Biochemist: The target is hydrogenase maturation factor HypA from Synechococcus sp.: MHELSLATALVETALWQAVQAEAQQIVSLKLRLGTWAGVDAEALRFAFSLVQQDTIAASAQLVIESVPAQFRCQTCGQQTPPPLLAACSHCGSDRWQLQQGRELQLQSMEVV

The starting minibinder is: DETYERRGSTVVIIRDPDTGTALVTVAKPRRLPSGLLRFDIGLATDPDDEGTAERLIDEIEAVVAADE

Predicted structure:
């Protein structure tokens, strides 16, 4: 159900913008989805397939760009995706700052 | 709902009537070489304020500049 609410918000945002531009049809939607966003891409794609029906996005292609998690060590500044339960390979610290990977963004859409 | 233009982008604020929280969306049109019209879009579910729209516009302008 979380993914259905997200798909609804994404489609409504796209429709609102497309209507303002007097678009006839949404051809594609590009979504950036972080691997640490807590969102299952398959479930989101299925929810989108339900929500897009009976709209000008009904035939739109949903393109999901996966954004891999990337961390920076807060002690030494080394950027690396950590292994499952890793300390920093450079300094041994376990203090990490997430640099990317929690995205859930409608990045773009293409219309006619 | 509130719509306005800022720095070449269309800002749309959609307020959830149940909670009063706002979805802030920003879209900037550009013509692709294929002839399609693309909107580069930012959105945030942060509280309704002007700084949110400015941040989203900054991010879009950076993406567009990187593509050029």
């Amino acid at each position: 159900m979380h993914e259905l609410s997200l798909a609804t918000a994404l489609v409504e945002t796209a429709l609102w913008q497309a209507v303002q531009a007097e678009a006839q049809q949404i051809v594609s939607l590009k979504l950036r989805l972080g691997t640490w966003a807590g969102v299952d891409a398959e479930a989101l794609r299925f929810a989108f397939s339900l929500v897009q029906q009976d709209t000008i996005a009904a035939s739109a292609q949903l393109v999901i760009e996966s954004v891999p998690a990337q961390f920076r060590c807060q002690t030494c500044g080394q950027q690396t995706p950590p292994p499952l339960l890793a300390a920093c390979s450079h300094c041994g610290s376990d203090r990490w700052q997430l640099q990317q990977g929690r995205e859930l963004q409608l990045q773009s859409m293409e219309v006619v | 709902d509130e719509t306005y233009e800022r720095r070449g982008s269309t800002v749309v604020i959609i307020r959830d009537p149940d909670t009063g929280t706002a979805l802030v969306t920003v879209a900037k049109p550009r013509r692709l070489p294929s002839g399609l019209l693309r909107f580069d879009i930012g959105l945030a579910t942060d509280p309704d304020d002007e700084g949110t729209a400015e941040r989203l516009i900054d991010e879009i302008e950076a993406v567009v500049a990187a593509d050029e």

Structural biologist: All structures and outcomes here are computed predictions of the binding interface, not measurements.

Biochemist: What do V12T and L37E do together?

Structural biologist: Predicted affinity falls, so the start remains the running best. Binder V12 rests against target W16, while binder L37 touches target V111 and pairs with its backbone. The variant cannot be placed reliably. Both replacements make a hydrophobic contact residue more polar, which may explain the loss, but their effects are not separated.

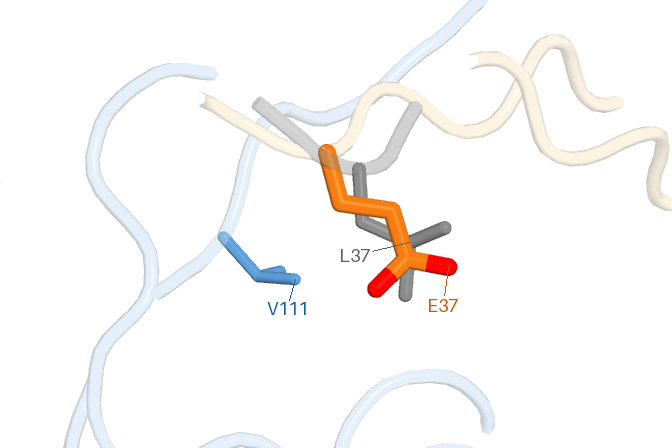
L37E is shown with the old side chain gray, the new one orange and target V111 blue. In every panel, a dashed line is a polar contact in that particular model; only those that persist from model to model count as bonds in the text.

Biochemist: What about L37R?

Structural biologist: It performs about the same in silico and is not kept. Arginine preserves both interactions with target V111 and reaches target A21, hydrogen bonding to its backbone. Its long aliphatic stem probably substitutes for leucine. Contacts also appear with target W16, Q17 and Q20, while binder F39 loses target V111.

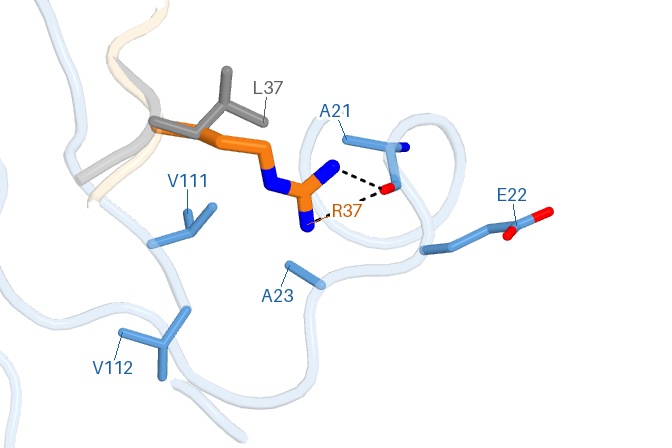
L37R is shown with target A21, E22, A23, V111 and V112.

Biochemist: And D40Y?

Structural biologist: This variant outperforms the start in silico and becomes the running best. Aspartate and tyrosine, on the binder's fourth strand, both only graze target Q107 and S108. A negative charge gives way to an aromatic ring, but the contacts do not explain the gain.

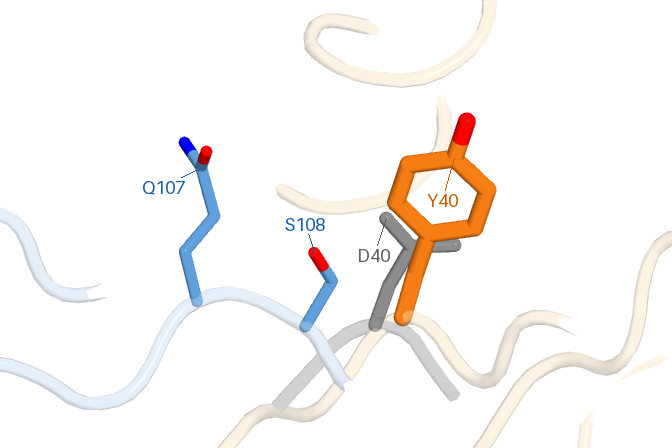
D40Y is shown with target Q107 and S108.

Biochemist: How does R38I with F39R fare?

Structural biologist: It underperforms in silico and is dropped. Binder R38 lies against target S108 and forms a salt bridge with target E110; binder F39 nestles against target A21, M109 and V111. The new binding mode is uncertain. Removing the charge pair or bringing charge into a hydrophobic patch could each be responsible.

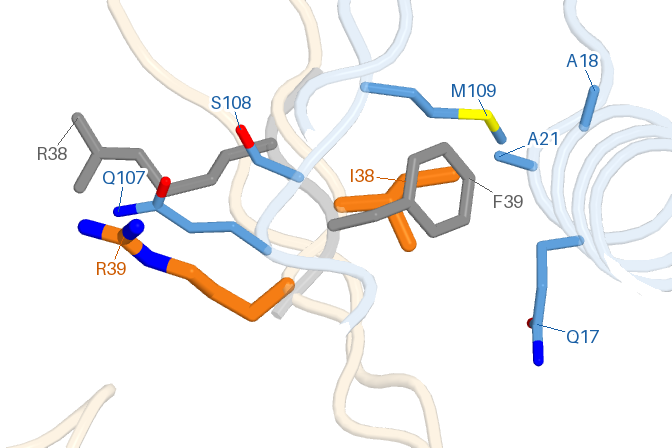
R38I and F39R are shown near target Q17, A21, S108 and M109, with the old binder overlaid on the new pose.

Biochemist: What about R38V alone?

Structural biologist: Predicted affinity falls, with no dependable pose, so the binder keeps R38. Valine suits a strand but is short and uncharged, which suggests that arginine's reach and its salt bridge to target E110 matter.

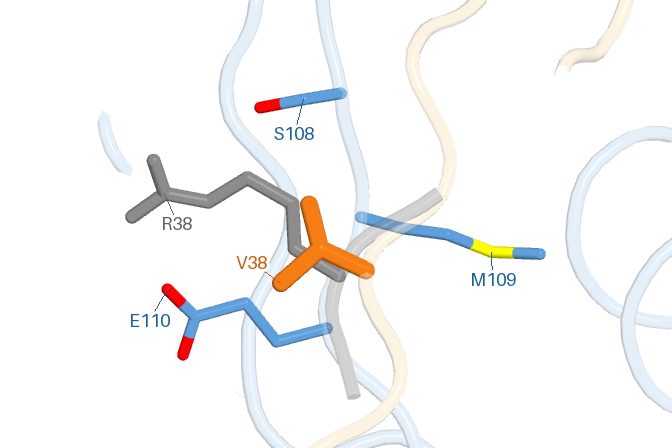
R38V is shown with target S108, M109 and E110.

Biochemist: What happens with T25I?

Structural biologist: The variant underperforms in silico and is set aside. Threonine, on the binder's third strand, only brushes target W16 and Q17 in the running best, though it hydrogen bonds to that glutamine in the start. Losing the hydroxyl or adding bulk might hurt, but the new placement is too uncertain to tell.

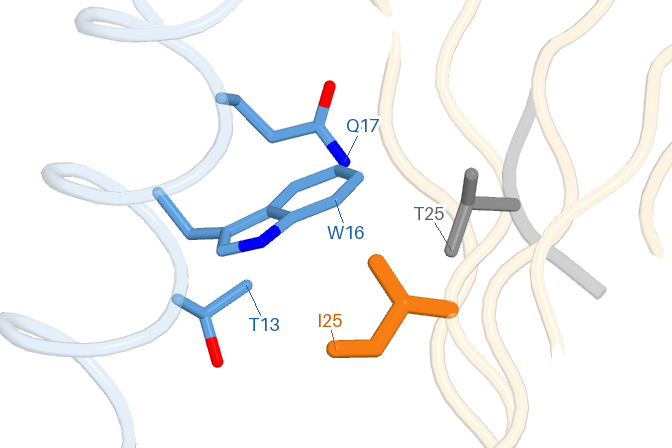
T25I is shown with target T13, W16 and Q17.

Biochemist: And L37I?

Structural biologist: Predicted affinity holds steady, and leucine stays. Isoleucine loses the packing against target V111 but retains the backbone hydrogen bond, so strand pairing may count for more here than the exact side-chain fit.

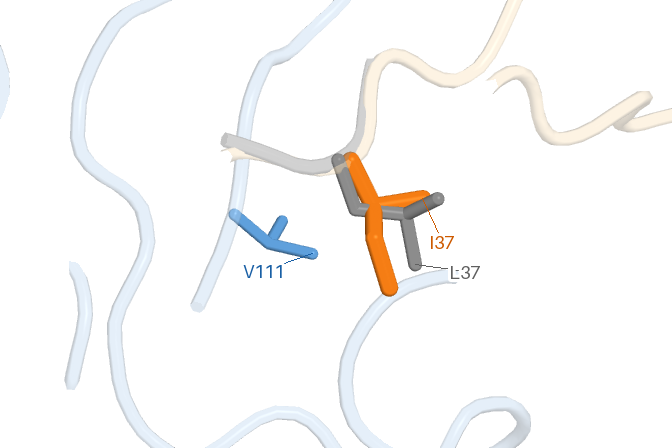
L37I is shown with target V111.

Biochemist: How does I41L compare?

Structural biologist: It roughly matches the running best in silico and is not adopted. Binder I41 touches target L106 and M109 and pairs with the backbone of target Q107. Leucine keeps these and adds target Q17 and S108. Elsewhere, binder E59 gains a hydrogen bond to target Q105, while binder L36 loses target E110.

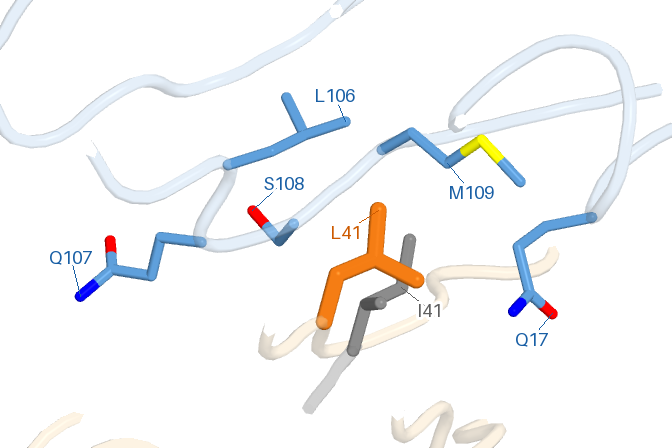
I41L is shown with target Q17 and L106 through M109.

Biochemist: And I41Y at the same position?

Structural biologist: There is little change in predicted affinity, so isoleucine remains. Tyrosine keeps the backbone bond and spreads across target Q17 and L106 through M109. However, binder V12, L36 and R38 lose their packing against target W16, E110 and S108, respectively. The ring's broader contact may be offset by those losses.

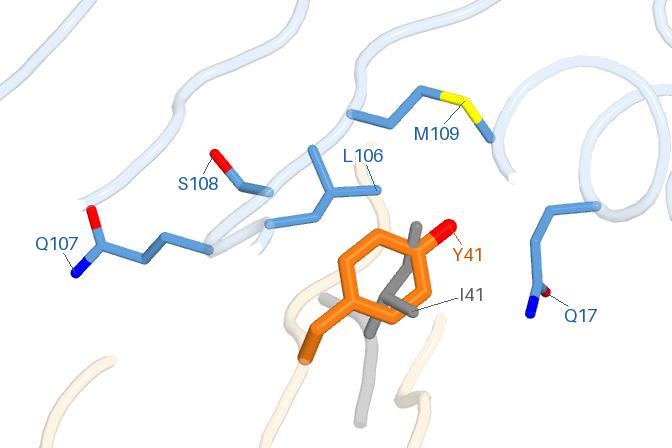
I41Y is shown with target Q17 and L106 through M109.

Biochemist: What does I14L do?

Structural biologist: The result is a tie in silico, leaving the running best unchanged. Either isomer, on the binder's second strand, leans against target W16, whose broad ring seems to accept both shapes.

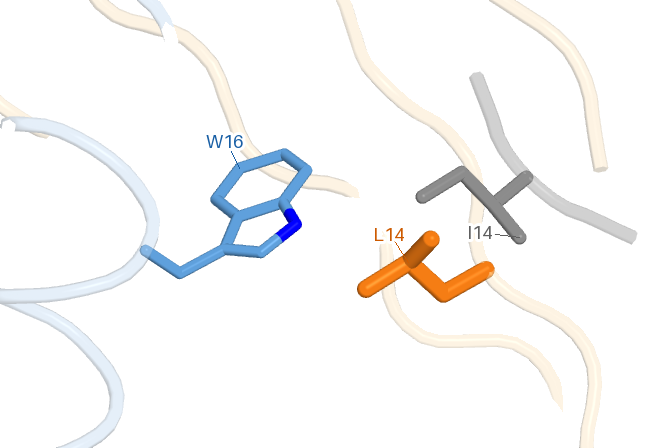
I14L is shown with target W16.

Biochemist: What about F39I?

Structural biologist: Predicted affinity rises sharply, and F39I joins D40Y in the running best. Isoleucine gives up phenylalanine's contact with target A21 but still touches target M109 and V111 and bonds to the methionine's backbone. Binder Y40 now settles against target S108, and binder I41 against target Q17. A smaller, strand-favoring side chain may let its neighbors sit closer.

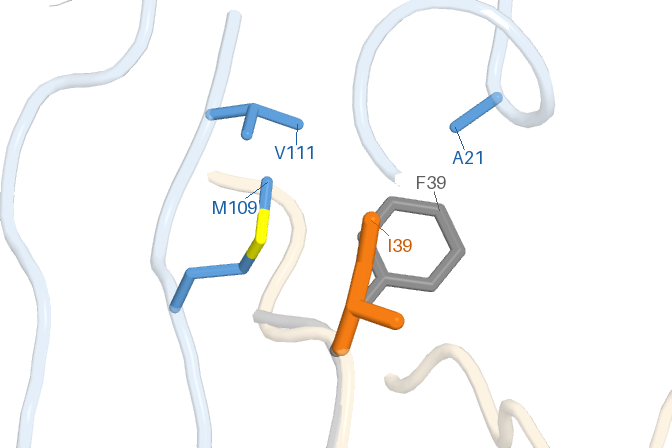
F39I is shown with target A21, M109 and V111.

Biochemist: How do Y40L and I41Y fare together?

Structural biologist: They underperform by a wide margin in silico and are discarded. Binder Y40 contacts target S108, and binder I41 contacts target Q17, L106 and M109; the variant has no trustworthy pose to compare. I41Y is tolerated beside binder F39, so the cause could be Y40L, the combination, or a poorer fit beside binder I39.

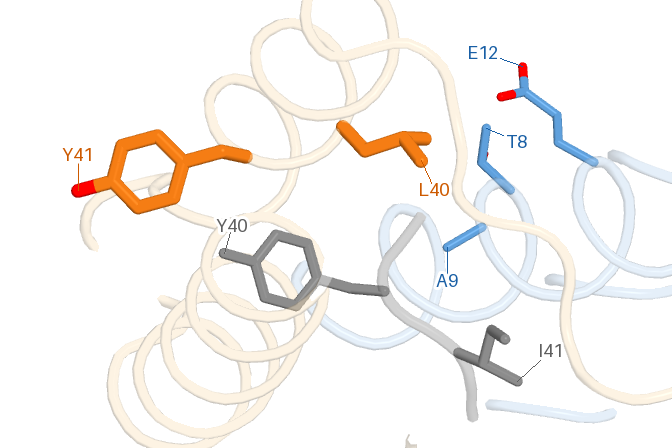
Y40L and I41Y are shown with target T8, A9 and E12, with the old binder overlaid on the new pose.

Biochemist: And L43K?

Structural biologist: Predicted affinity is about level, so this variant is not kept. Leucine, on the binder's fourth strand, hardly reaches target T13, whereas the longer lysine hydrogen bonds to it. Binder R38 meanwhile loses contact with target S108, perhaps canceling any benefit.

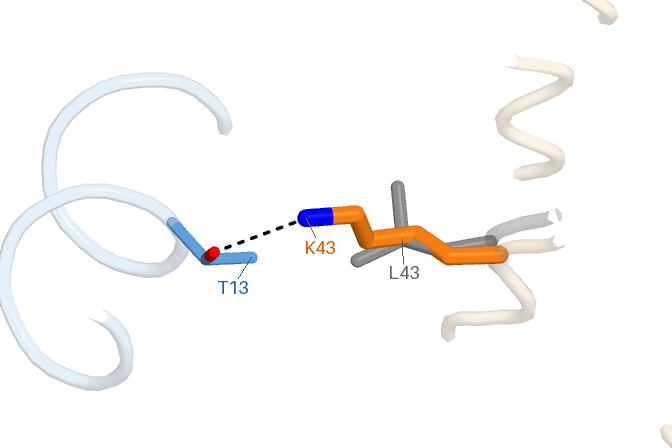
L43K is shown with target T13.

Biochemist: What does V12T do alone?

Structural biologist: It draws even in silico, and valine stays. Threonine has a similar branched shape and still meets target W16, though binder I39 loses target V111. This tolerance points toward L37E as the trouble in the earlier pair, although the surrounding design differs.

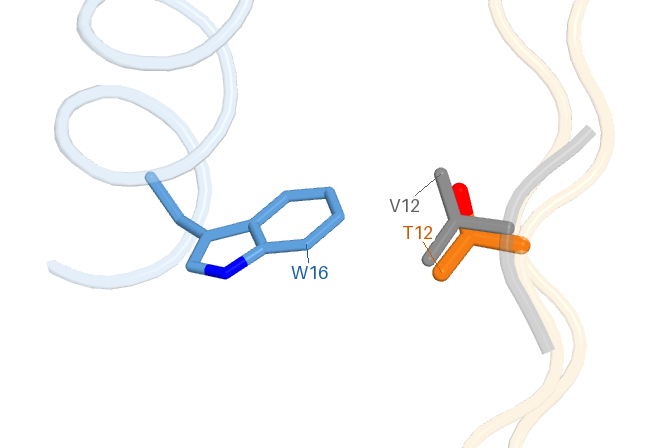
V12T is shown with target W16.

Biochemist: What about A27L with R38F?

Structural biologist: Predicted affinity falls steeply, and neither is carried forward. No reliable arrangement emerges. Phenylalanine cannot replace the salt bridge from binder R38 to target E110, and leucine might crowd target Q17, which binder A27 just skims. The pair leaves each replacement's share unknown.

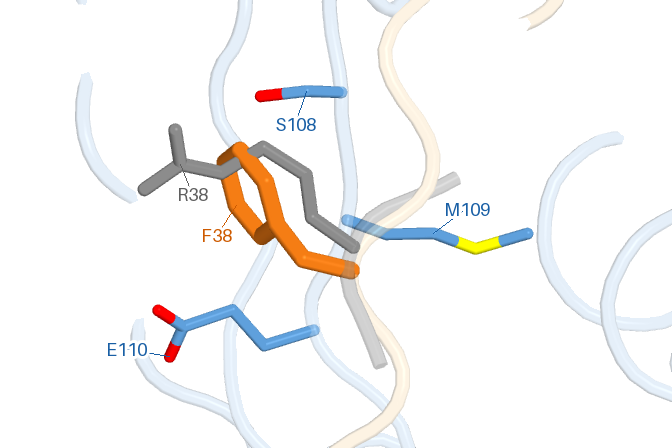
R38F is shown with target S108, M109 and E110.

Biochemist: And L43K with D49P?

Structural biologist: The pair outperforms the running best in silico, and both are kept. Lysine again turns a marginal contact with target T13 into a hydrogen bond. Position 49, in the binder's helix, has no persistent target contact as aspartate or proline. Since L43K alone is neutral, proline seems to contribute, alone or with lysine. It might stiffen the local backbone, but the contacts offer no explanation.

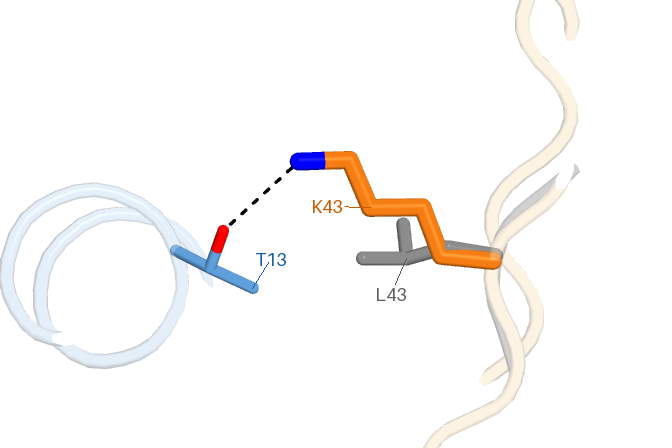
L43K is shown with target T13.

Biochemist: How does V12T do in this background?

Structural biologist: Predicted affinity hardly moves, so valine is retained. Both residues rest against target W16, again suggesting that a similar shape is enough here.

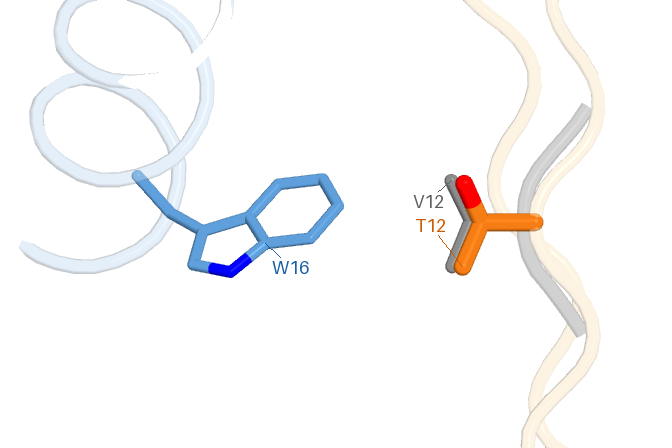
V12T is shown with target W16.

Biochemist: Which design is best overall?

Structural biologist: The one carrying F39I, D40Y, L43K and D49P, which far outperforms the start in silico and has a confidently predicted interface: DETYERRGSTVVIIRDPDTGTALVTVAKPRRLPSGLLRIYIGKATDPDPEGTAERLIDEIEAVVAADE

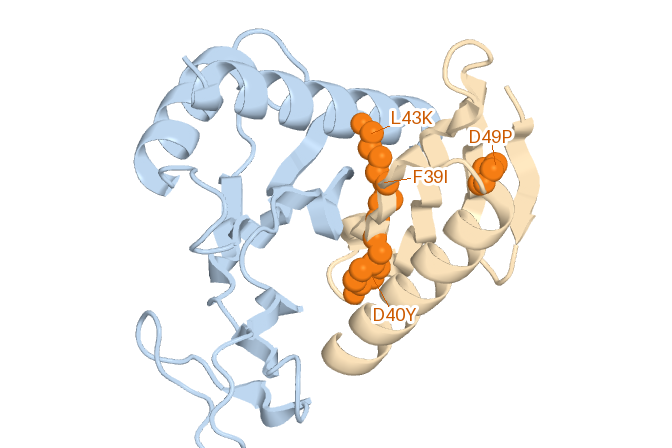
The final complex is shown with the target pale blue, the binder pale orange and side chains that differ from the start as orange spheres.

Biochemist: What does this target want from a binder?

Structural biologist: The predictions favor a strand that pairs with the target's own, with backbone hydrogen bonds from binder positions 37, 39 and 41 to target V111, M109 and Q107. Along that binder strand, they favor arginine at 38 for target E110, compact hydrophobic isoleucine over phenylalanine at 39, and tyrosine over aspartate at 40. Binder position 41 suits a hydrophobic side chain against target L106 and M109, while 37 accepts leucine, isoleucine or arginine.

Lysine at binder position 43 reaches target T13, with a predicted gain only alongside proline at 49. Binder positions 12 and 14 tolerate conservative replacements against target W16.

The predictions argue against removing binder R38 and against T25I. L37E, F39R, Y40L and A27L also warrant caution, though each appears only in a pair.